# A nanobody against a gamma-glutamylcyclotransferase family protein

A loop tryptophan offers its broad ring at this site on our target, a gamma-glutamylcyclotransferase family protein from Gammaproteobacteria. Our binder is a nanobody of 118 residues. Every structure and outcome here is computed, and nothing has been measured.

The target: MAGFLLSGVSIDGAGAVRVFVYGTLRKGQANHGQLRSAEFLGRHRTEPEFRMLDLGPYPGVARGGRTAITGEVYAINQTILVRLDRLEDYPQTYDRERLATPWGPAFIYLYRWPTLDSPTVASGDWPSHRARRS

The starting nanobody: QVQLQESGGGLVQPGGSLRLSCAASGSDFSLYIMGWYRQVPGKERELVATIYSDDRTAFADSARGRFTISRGNAKNTVYLQMNNLKPEDTAVYYCWSPGFGGSRRATWGQGTQVTVSS

A model of the two together, with the target as the first chain:
């Protein structure tokens, strides 16, 4: 019964979905061009239930911790979703989970690799952290 | 595309030492996270040591105090110095990076065998 295992996937009737981006996909960051044709819905800061990891050239977010994550929510189509999945090496490096936002559920990419004592970004705001790190 | 190549494995007696090397070919190595996993046949791979882009290091409890991880003078090489080796350290050791540049795709080396036996 593989179909029941897939019932947790949210698929809008028009094929549009929402994504919450917190790292290199944000405005002004290196991969933002992937969202050029997407509709920007607004900025959002999550509940403080995560930790943000400084992975060097990009961040990762994982559950567990007391950091609220600052990000941006976009409405995207399936073409964009496929490109984001490839960028994030889904489901190997990042997995997708659903996150409540003021615009409804959105996918968030969560980092899957073990991180021992990884450096963290206490602010939960990658662009601000990246600018200060140099 | 980055490729990782391990070397330095071998047979060593309990209490001995080995230094494993991981050479990365590709773009600027110093900006990436590197780590060492090990795998005993029939068991899951376990993360043993990590070095971050700012050269901070972290270790699994089983390795803490006995292993060190460092970057070489040529920034594309990472070393795992293993001291006071025990039979329990016998495994295939893999160099690993979670990705770099515009790619998040993890890269694994081919593995190098470490055998600790009297």
């Amino acid at each position: 019964m593989a179909g029941f295992l897939l019932s947790g996937v949210s698929i809008d009737g028009a094929g549009a979905v929402r994504v919450f981006v917190y790292g290199t996909l944000r405005k002004g960051q290196a991969n933002h061009g992937q969202l050029r044709s997407a509709e920007f819905l607004g900025r959002h800061r999550t509940e403080p239930e995560f930790r943000m990891l400084d992975l060097g050239p990009y961040p990762g977010v994982a559950r567990g911790g007391r950091t609220a994550i600052t990000g941006e929510v976009y409405a995207i189509n399936q073409t964009i979703l496929v490109r984001l999945d490839r960028l994030e090496d889904y489901p190997q490096t990042y997995d997708r989970e659903r996150l409540a936002t003021p615009w409804g559920p959105a996918f968030i990419y969560l980092y899957r690799w073990p991180t021992l004592d990884s450096p963290t970004v206490a602010s939960g705001d990658w662009p601000s952290h990246r600018a200060r790190r140099s | 595309q980055v490729q990782l190549q391990e070397s330095g494995g071998g047979l060593v007696q309990p209490g001995g030492s080995l230094r494993l090397s991981c050479a990365a070919s590709g773009s600027d190595f110093s900006l990436y996270i590197m780590g060492w996993y090990r795998q005993v046949p029939g068991k899951e791979r376990e993360l043993v040591a990590t070095i971050y882009s700012d050269d901070r290091t972290a270790f699994a409890d089983s390795a803490r105090g006995r292993f060190t991880i460092s970057r070489g003078n040529a920034k594309n090489t990472v070393y795992l110095q293993m001291n006071n080796l025990k039979p329990e350290d016998t495994a295939v050791y893999y160099c690993w990076s979670p990705g770099f540049g515009g790619s998040r795709r993890a890269t694994w080396g081919q593995g190098t065998q470490v055998t600790v036996s009297s």

Numbering runs sequentially along each chain, with no antibody scheme. The tryptophan is the target's W113, and the binder's W96, A106 and W108 gather around it. Every edit is to the binder, and each variant is compared with the current lead, initially the starting nanobody.

## Aromatic and hydrophobic contacts

Can Y32L+Y52L+W96V+G102F be regarded as beneficial for engaging the target? No, it is predicted to be severely detrimental. Three aromatic contacts are replaced at once: Y32 in CDR1 against the target's P57, Y52 in CDR2 against its S118 and P119, and W96 in CDR3 against W113. Meanwhile G102 in CDR3 acquires a bulky ring. No reliable complex emerges, and we cannot blame any single edit.

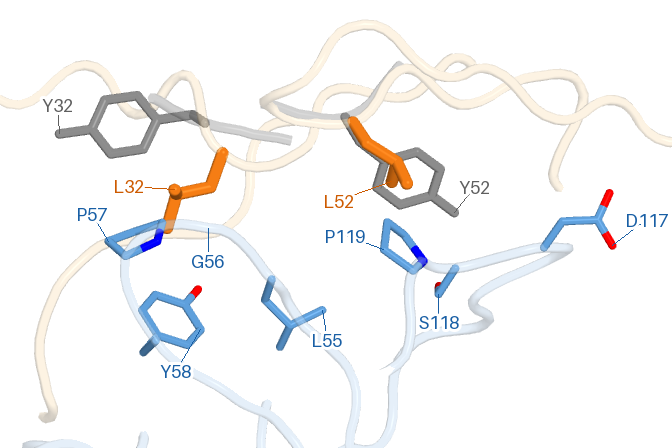
Y52L and Y32L overlaid on the earlier pose near target P57, Y58, S118 and P119, with old side chains gray, new ones orange and target residues blue. Throughout, dashed lines are the polar contacts of just the one model drawn; the discussion ignores those that don't recur across predictions.

Does I33T strengthen or weaken the modelled complex? It weakens it. I33 in CDR1 rests against the target's L55, and with threonine the placement of the binder becomes uncertain. In this background, a smaller, more polar side chain probably gives up useful hydrophobic contact.

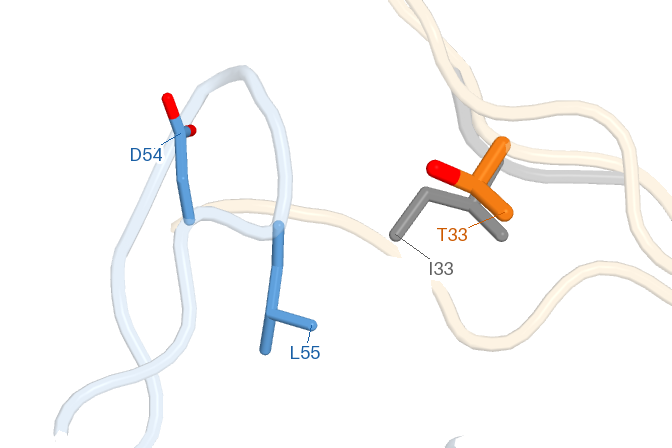
I33T overlaid on the earlier pose, beside target D54 and L55.

Does P98V hurt predicted binding? Yes, it does. The backbone of P98 in CDR3 hydrogen-bonds to the target's Y58, and the valine variant finds no dependable pose. Valine has the same carbonyl, so the likelier loss is the proline ring's restraint on the loop.

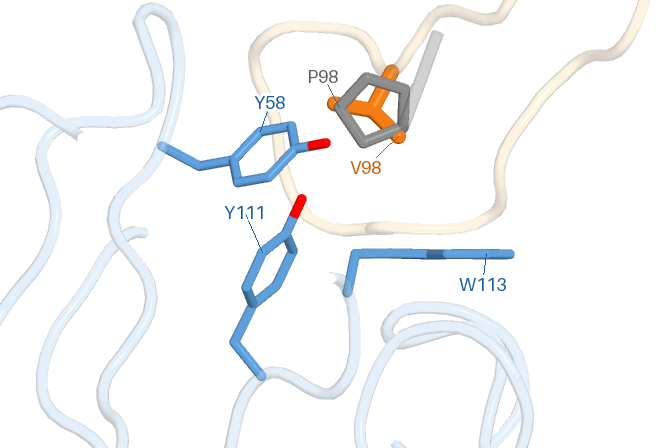
P98V overlaid on the earlier pose, with target Y58, Y111 and W113.

## The middle of CDR3

Would R104K likely compromise the binder's hold? Unlikely; the predicted hold stays about the same, and the current lead keeps arginine. R104 forms a salt bridge with the target's E88, lies along its Y58 and Y94, and hydrogen-bonds through its backbone to T93. Lysine preserves these, loses a hydrogen bond to the target's T24 and adds a backbone bond with its L87. A long, positive side chain seems to be what counts.

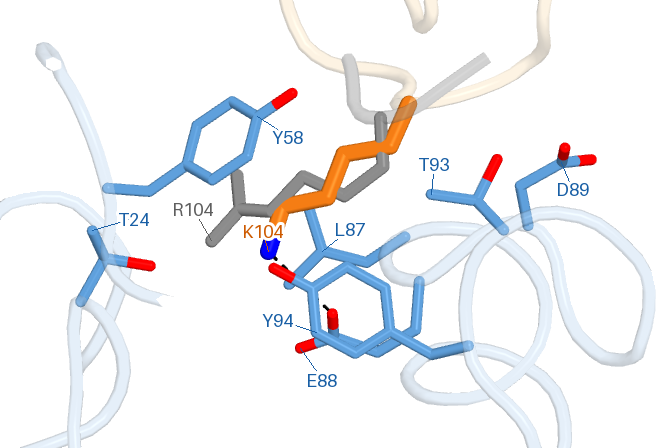
R104K among target T24, Y58, L87, E88, T93 and Y94.

Can G102V be regarded as beneficial? No, the prediction finds it detrimental, with no trustworthy pose. G102 only grazes the target's L87, so contacts explain little. The loop may need a backbone shape that glycine adopts easily and branched valine resists.

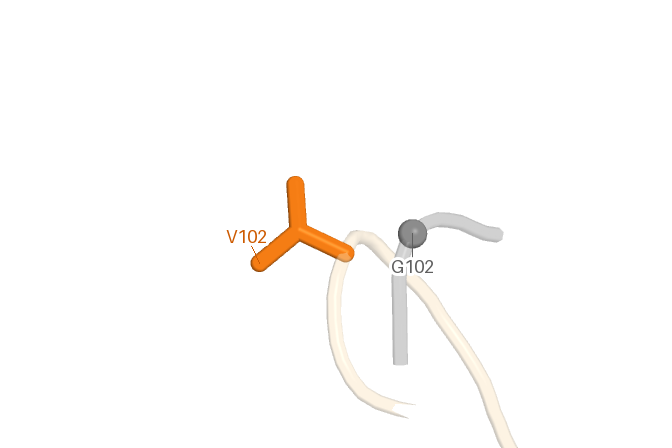
G102V, with no target residue close enough to draw.

## CDR2 and the target's T115 to P119

Does R56E strengthen or weaken the modelled complex? It weakens it greatly. The binder's R56 leans on the target's P119, and glutamate leaves no credible arrangement. The edit both shortens the side chain and reverses its charge, and either could matter.

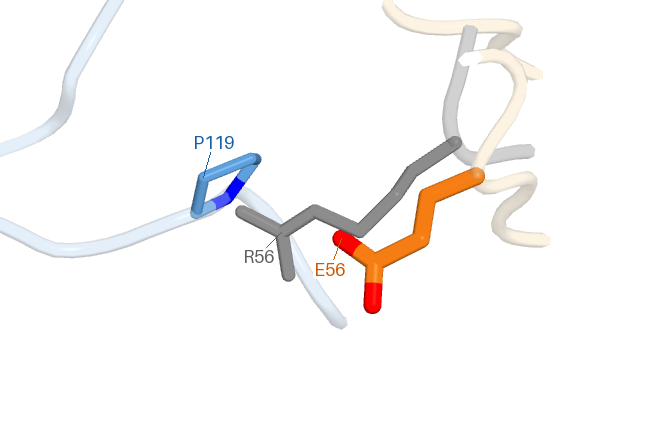
R56E beside target P119.

Does Y52F hurt predicted binding? Yes, badly. Y52 lies against the target's S118 and P119 and hydrogen-bonds to the backbone of T115 and S118. Phenylalanine keeps the ring and removes only the hydroxyl, yet the pose becomes unreliable. We can infer that the hydroxyl helps fasten this target loop.

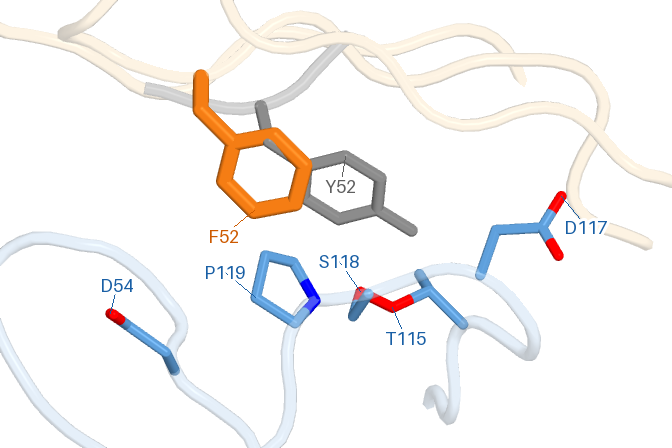
Y52F with target D54, T115, D117, S118 and P119.

Would R56V likely compromise the hold? Yes, the predicted loss is large, again without a convincing pose. Valine brings no negative charge, so repulsion cannot explain both results at this position. Arginine's reach toward the target's P119, or its positive charge, is the more plausible requirement.

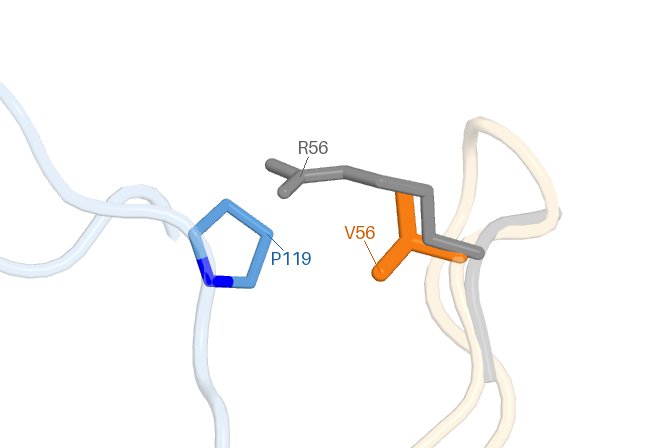
R56V overlaid on the earlier pose, beside target P119.

Can A58G be regarded as beneficial? Yes, it is predicted to be highly beneficial, and this variant becomes the current lead. The binder's A58 presses against the target's L116 and D117, whereas glycine only brushes them. Y52 now gains contact with L116 and a hydrogen bond to its backbone. Removing a methyl group apparently lets the target loop settle against the tyrosine.

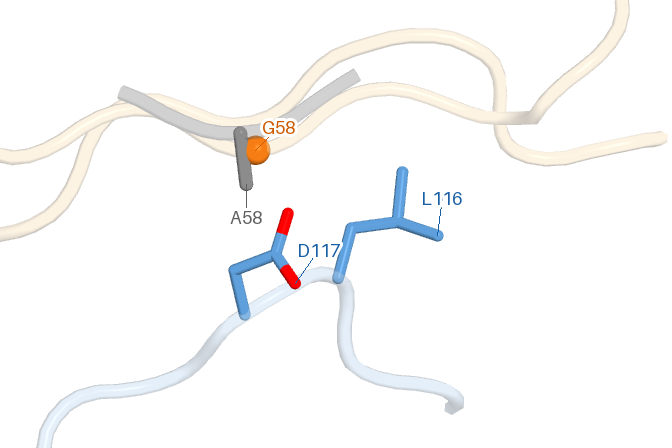
A58G beside target L116 and D117.

## Across the three binding loops

Does L31D+I33T+D54Y+A106I strengthen or weaken the modelled complex? It strengthens it, and all four edits join A58G in the current lead. In CDR1, L31 hardly reaches the target's P57, while D31 meets its G56 and forms a salt bridge with R133. T33 exchanges hydrophobic contact with the target's L55 for a hydrogen bond to that residue's backbone. In CDR2, the binder's D54 merely skims P119, while Y54 lies against R133 and bonds to its backbone.

In CDR3, I106 keeps alanine's contact with W113 and adds contact and a backbone hydrogen bond with the target's T93. Nearby, P98 shifts from W113 to the target's Y111, and G99 bonds to its Y58. No edit can claim the credit alone. Notice that I33T, unfavorable by itself earlier, is accommodated in this company.

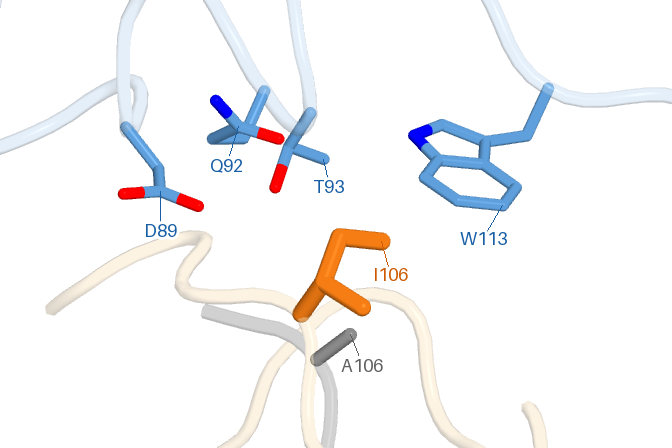
A106I with target D89, Q92, T93 and W113.

Does D55G hurt predicted binding? Yes, it does. Neither aspartate nor glycine at this CDR2 position makes lasting contact with the target. Yet neighboring Y54 loses its hydrogen bond to the target's R133, and I106 loses its bond to T93. Perhaps aspartate steadies a turn that glycine loosens.

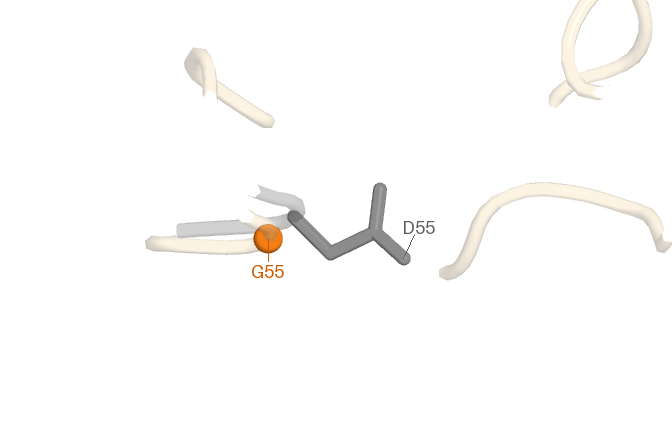
D55G, with no target residue close enough to draw.

Would D31Q likely compromise the hold? Unlikely; the computed hold is essentially unchanged, and D31 stays. Glutamine gives up the salt bridge to the target's R133 and only lightly meets its L55, G56 and P57. Y54 also loses its bond to R133. These polar links therefore seem dispensable, however attractive they look.

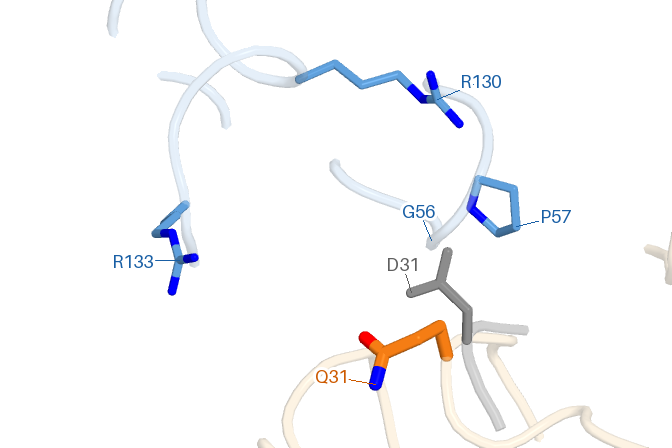
D31Q near target G56, P57, R130 and R133.

Can I106F be regarded as beneficial? No, it is predicted to be detrimental. Phenylalanine still touches the target's T93 and W113, but the backbone bond to T93 disappears. So do the binder's contacts from W96 to W113, P98 to Y111 and G99 to Y58. The larger ring probably displaces its CDR3 neighbors.

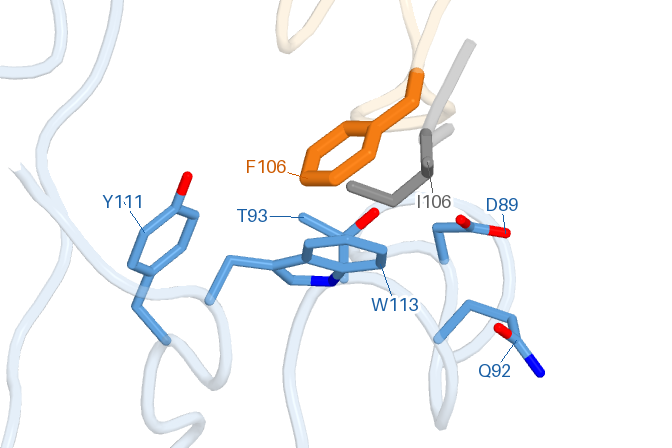
I106F among target D89, Q92, T93, Y111 and W113.

Does Y32W strengthen or weaken the modelled complex? It weakens it. Both rings rest on the target's P57, and Y54 even gains a hydrogen bond to R133. Across the interface, however, R104 loses contact with the target's L87, and I106 its bond to T93. The extra bulk may tilt the binder at CDR3's expense.

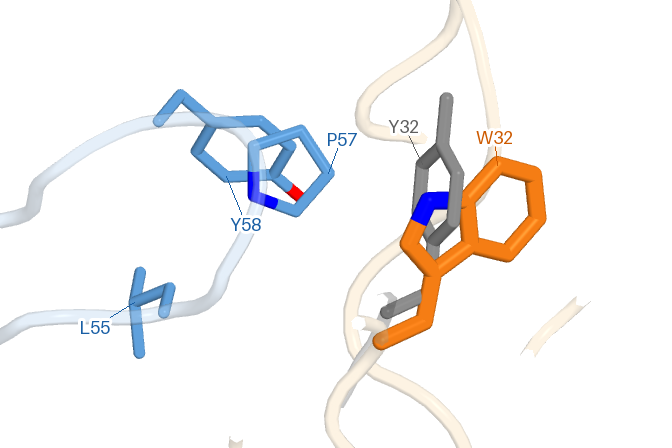
Y32W beside target L55, P57 and Y58.

Does S53Q hurt predicted binding? Yes, it does. Serine in CDR2 scarcely reaches the target's D54, G56 and R133, while glutamine contacts the latter two and hydrogen-bonds to R133. But the CDR3 backbone bonds from G99 to the target's Y58 and from I106 to T93 are lost. Once more, a gain at the edge seems to cost more elsewhere.

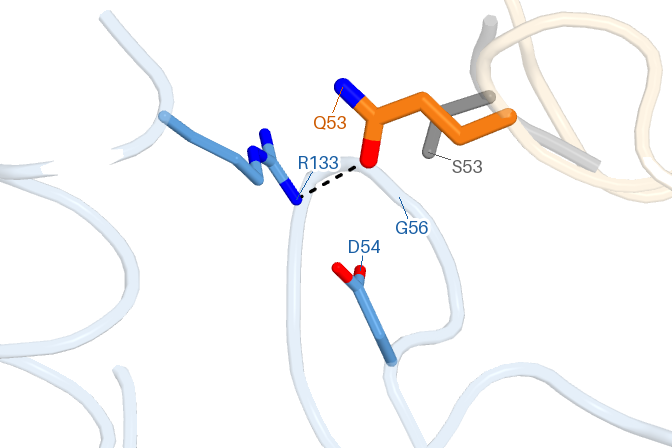
S53Q near target D54, G56 and R133.

Would F29I likely compromise the hold? Unlikely; the hold is predicted to tighten, and the edit enters the current lead. Neither side chain at this CDR1 position keeps steady contact with the target, but T33 gains a backbone-to-backbone hydrogen bond with the target's L55. Isoleucine may reshape the loop from within.

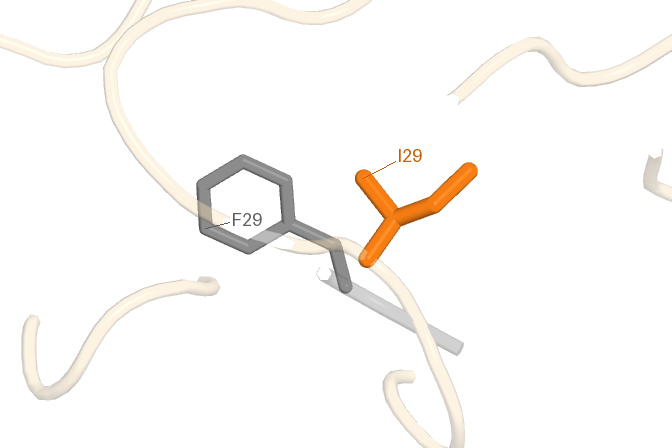
F29I, with no target residue close enough to draw.

Can I106Y be regarded as beneficial? No, it is predicted to be strongly detrimental. In the current lead, I106 nestles against the target's Q92, T93 and W113, with backbone bonds to D89 and T93. Tyrosine yields no reliable complex. Together with the phenylalanine result, this suggests too little room for an aromatic ring.

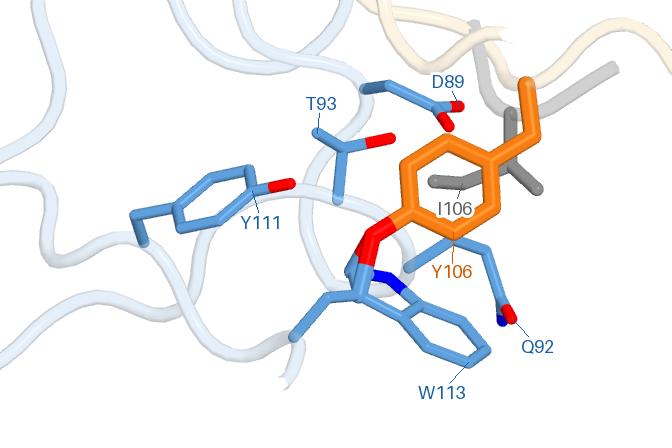
I106Y among target D89, Q92, T93, Y111 and W113.

## What this target wants

The best design overall carries F29I+L31D+I33T+D54Y+A58G+A106I. Its predicted binding is far better than the starting nanobody's, and its interface is modelled with confidence.

Its sequence: QVQLQESGGGLVQPGGSLRLSCAASGSDISDYTMGWYRQVPGKERELVATIYSYDRTGFADSARGRFTISRGNAKNTVYLQMNNLKPEDTAVYYCWSPGFGGSRRITWGQGTQVTVSS

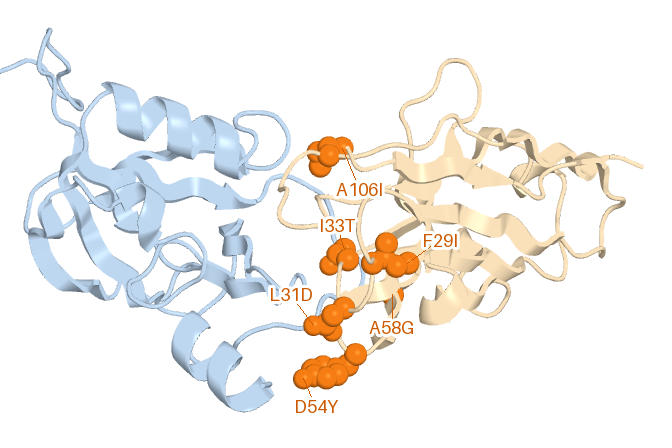
The final complex, with the target pale blue, the binder pale orange and side chains that differ from the start as orange spheres.

The predictions favor surrounding the target's W113 with the binder's Y37, W96, W108 and a branched aliphatic I106. CDR3 does best with P98, G102 and a long positive residue at 104 facing the target's E88. Its backbone bonds to the target's Y58 and T93 are worth protecting.

Along the target's T115 to P119, the predictions favor Y52 with its hydroxyl, arginine at 56 and glycine at 58, with framework L47 alongside and R64 pairing with the target's D117. Against the target's L55 to P57, they favor tyrosine at 32 and, in the final combination, threonine at 33. Behind these contacts, the binder's I29 and D55 appear to support their loops, while the charge at 31 looks optional.

The predictions argue against aromatic rings at 106, extra bulk at 32, 53 or 102, and any new contact near the target's R133 that comes at the price of CDR3's fit.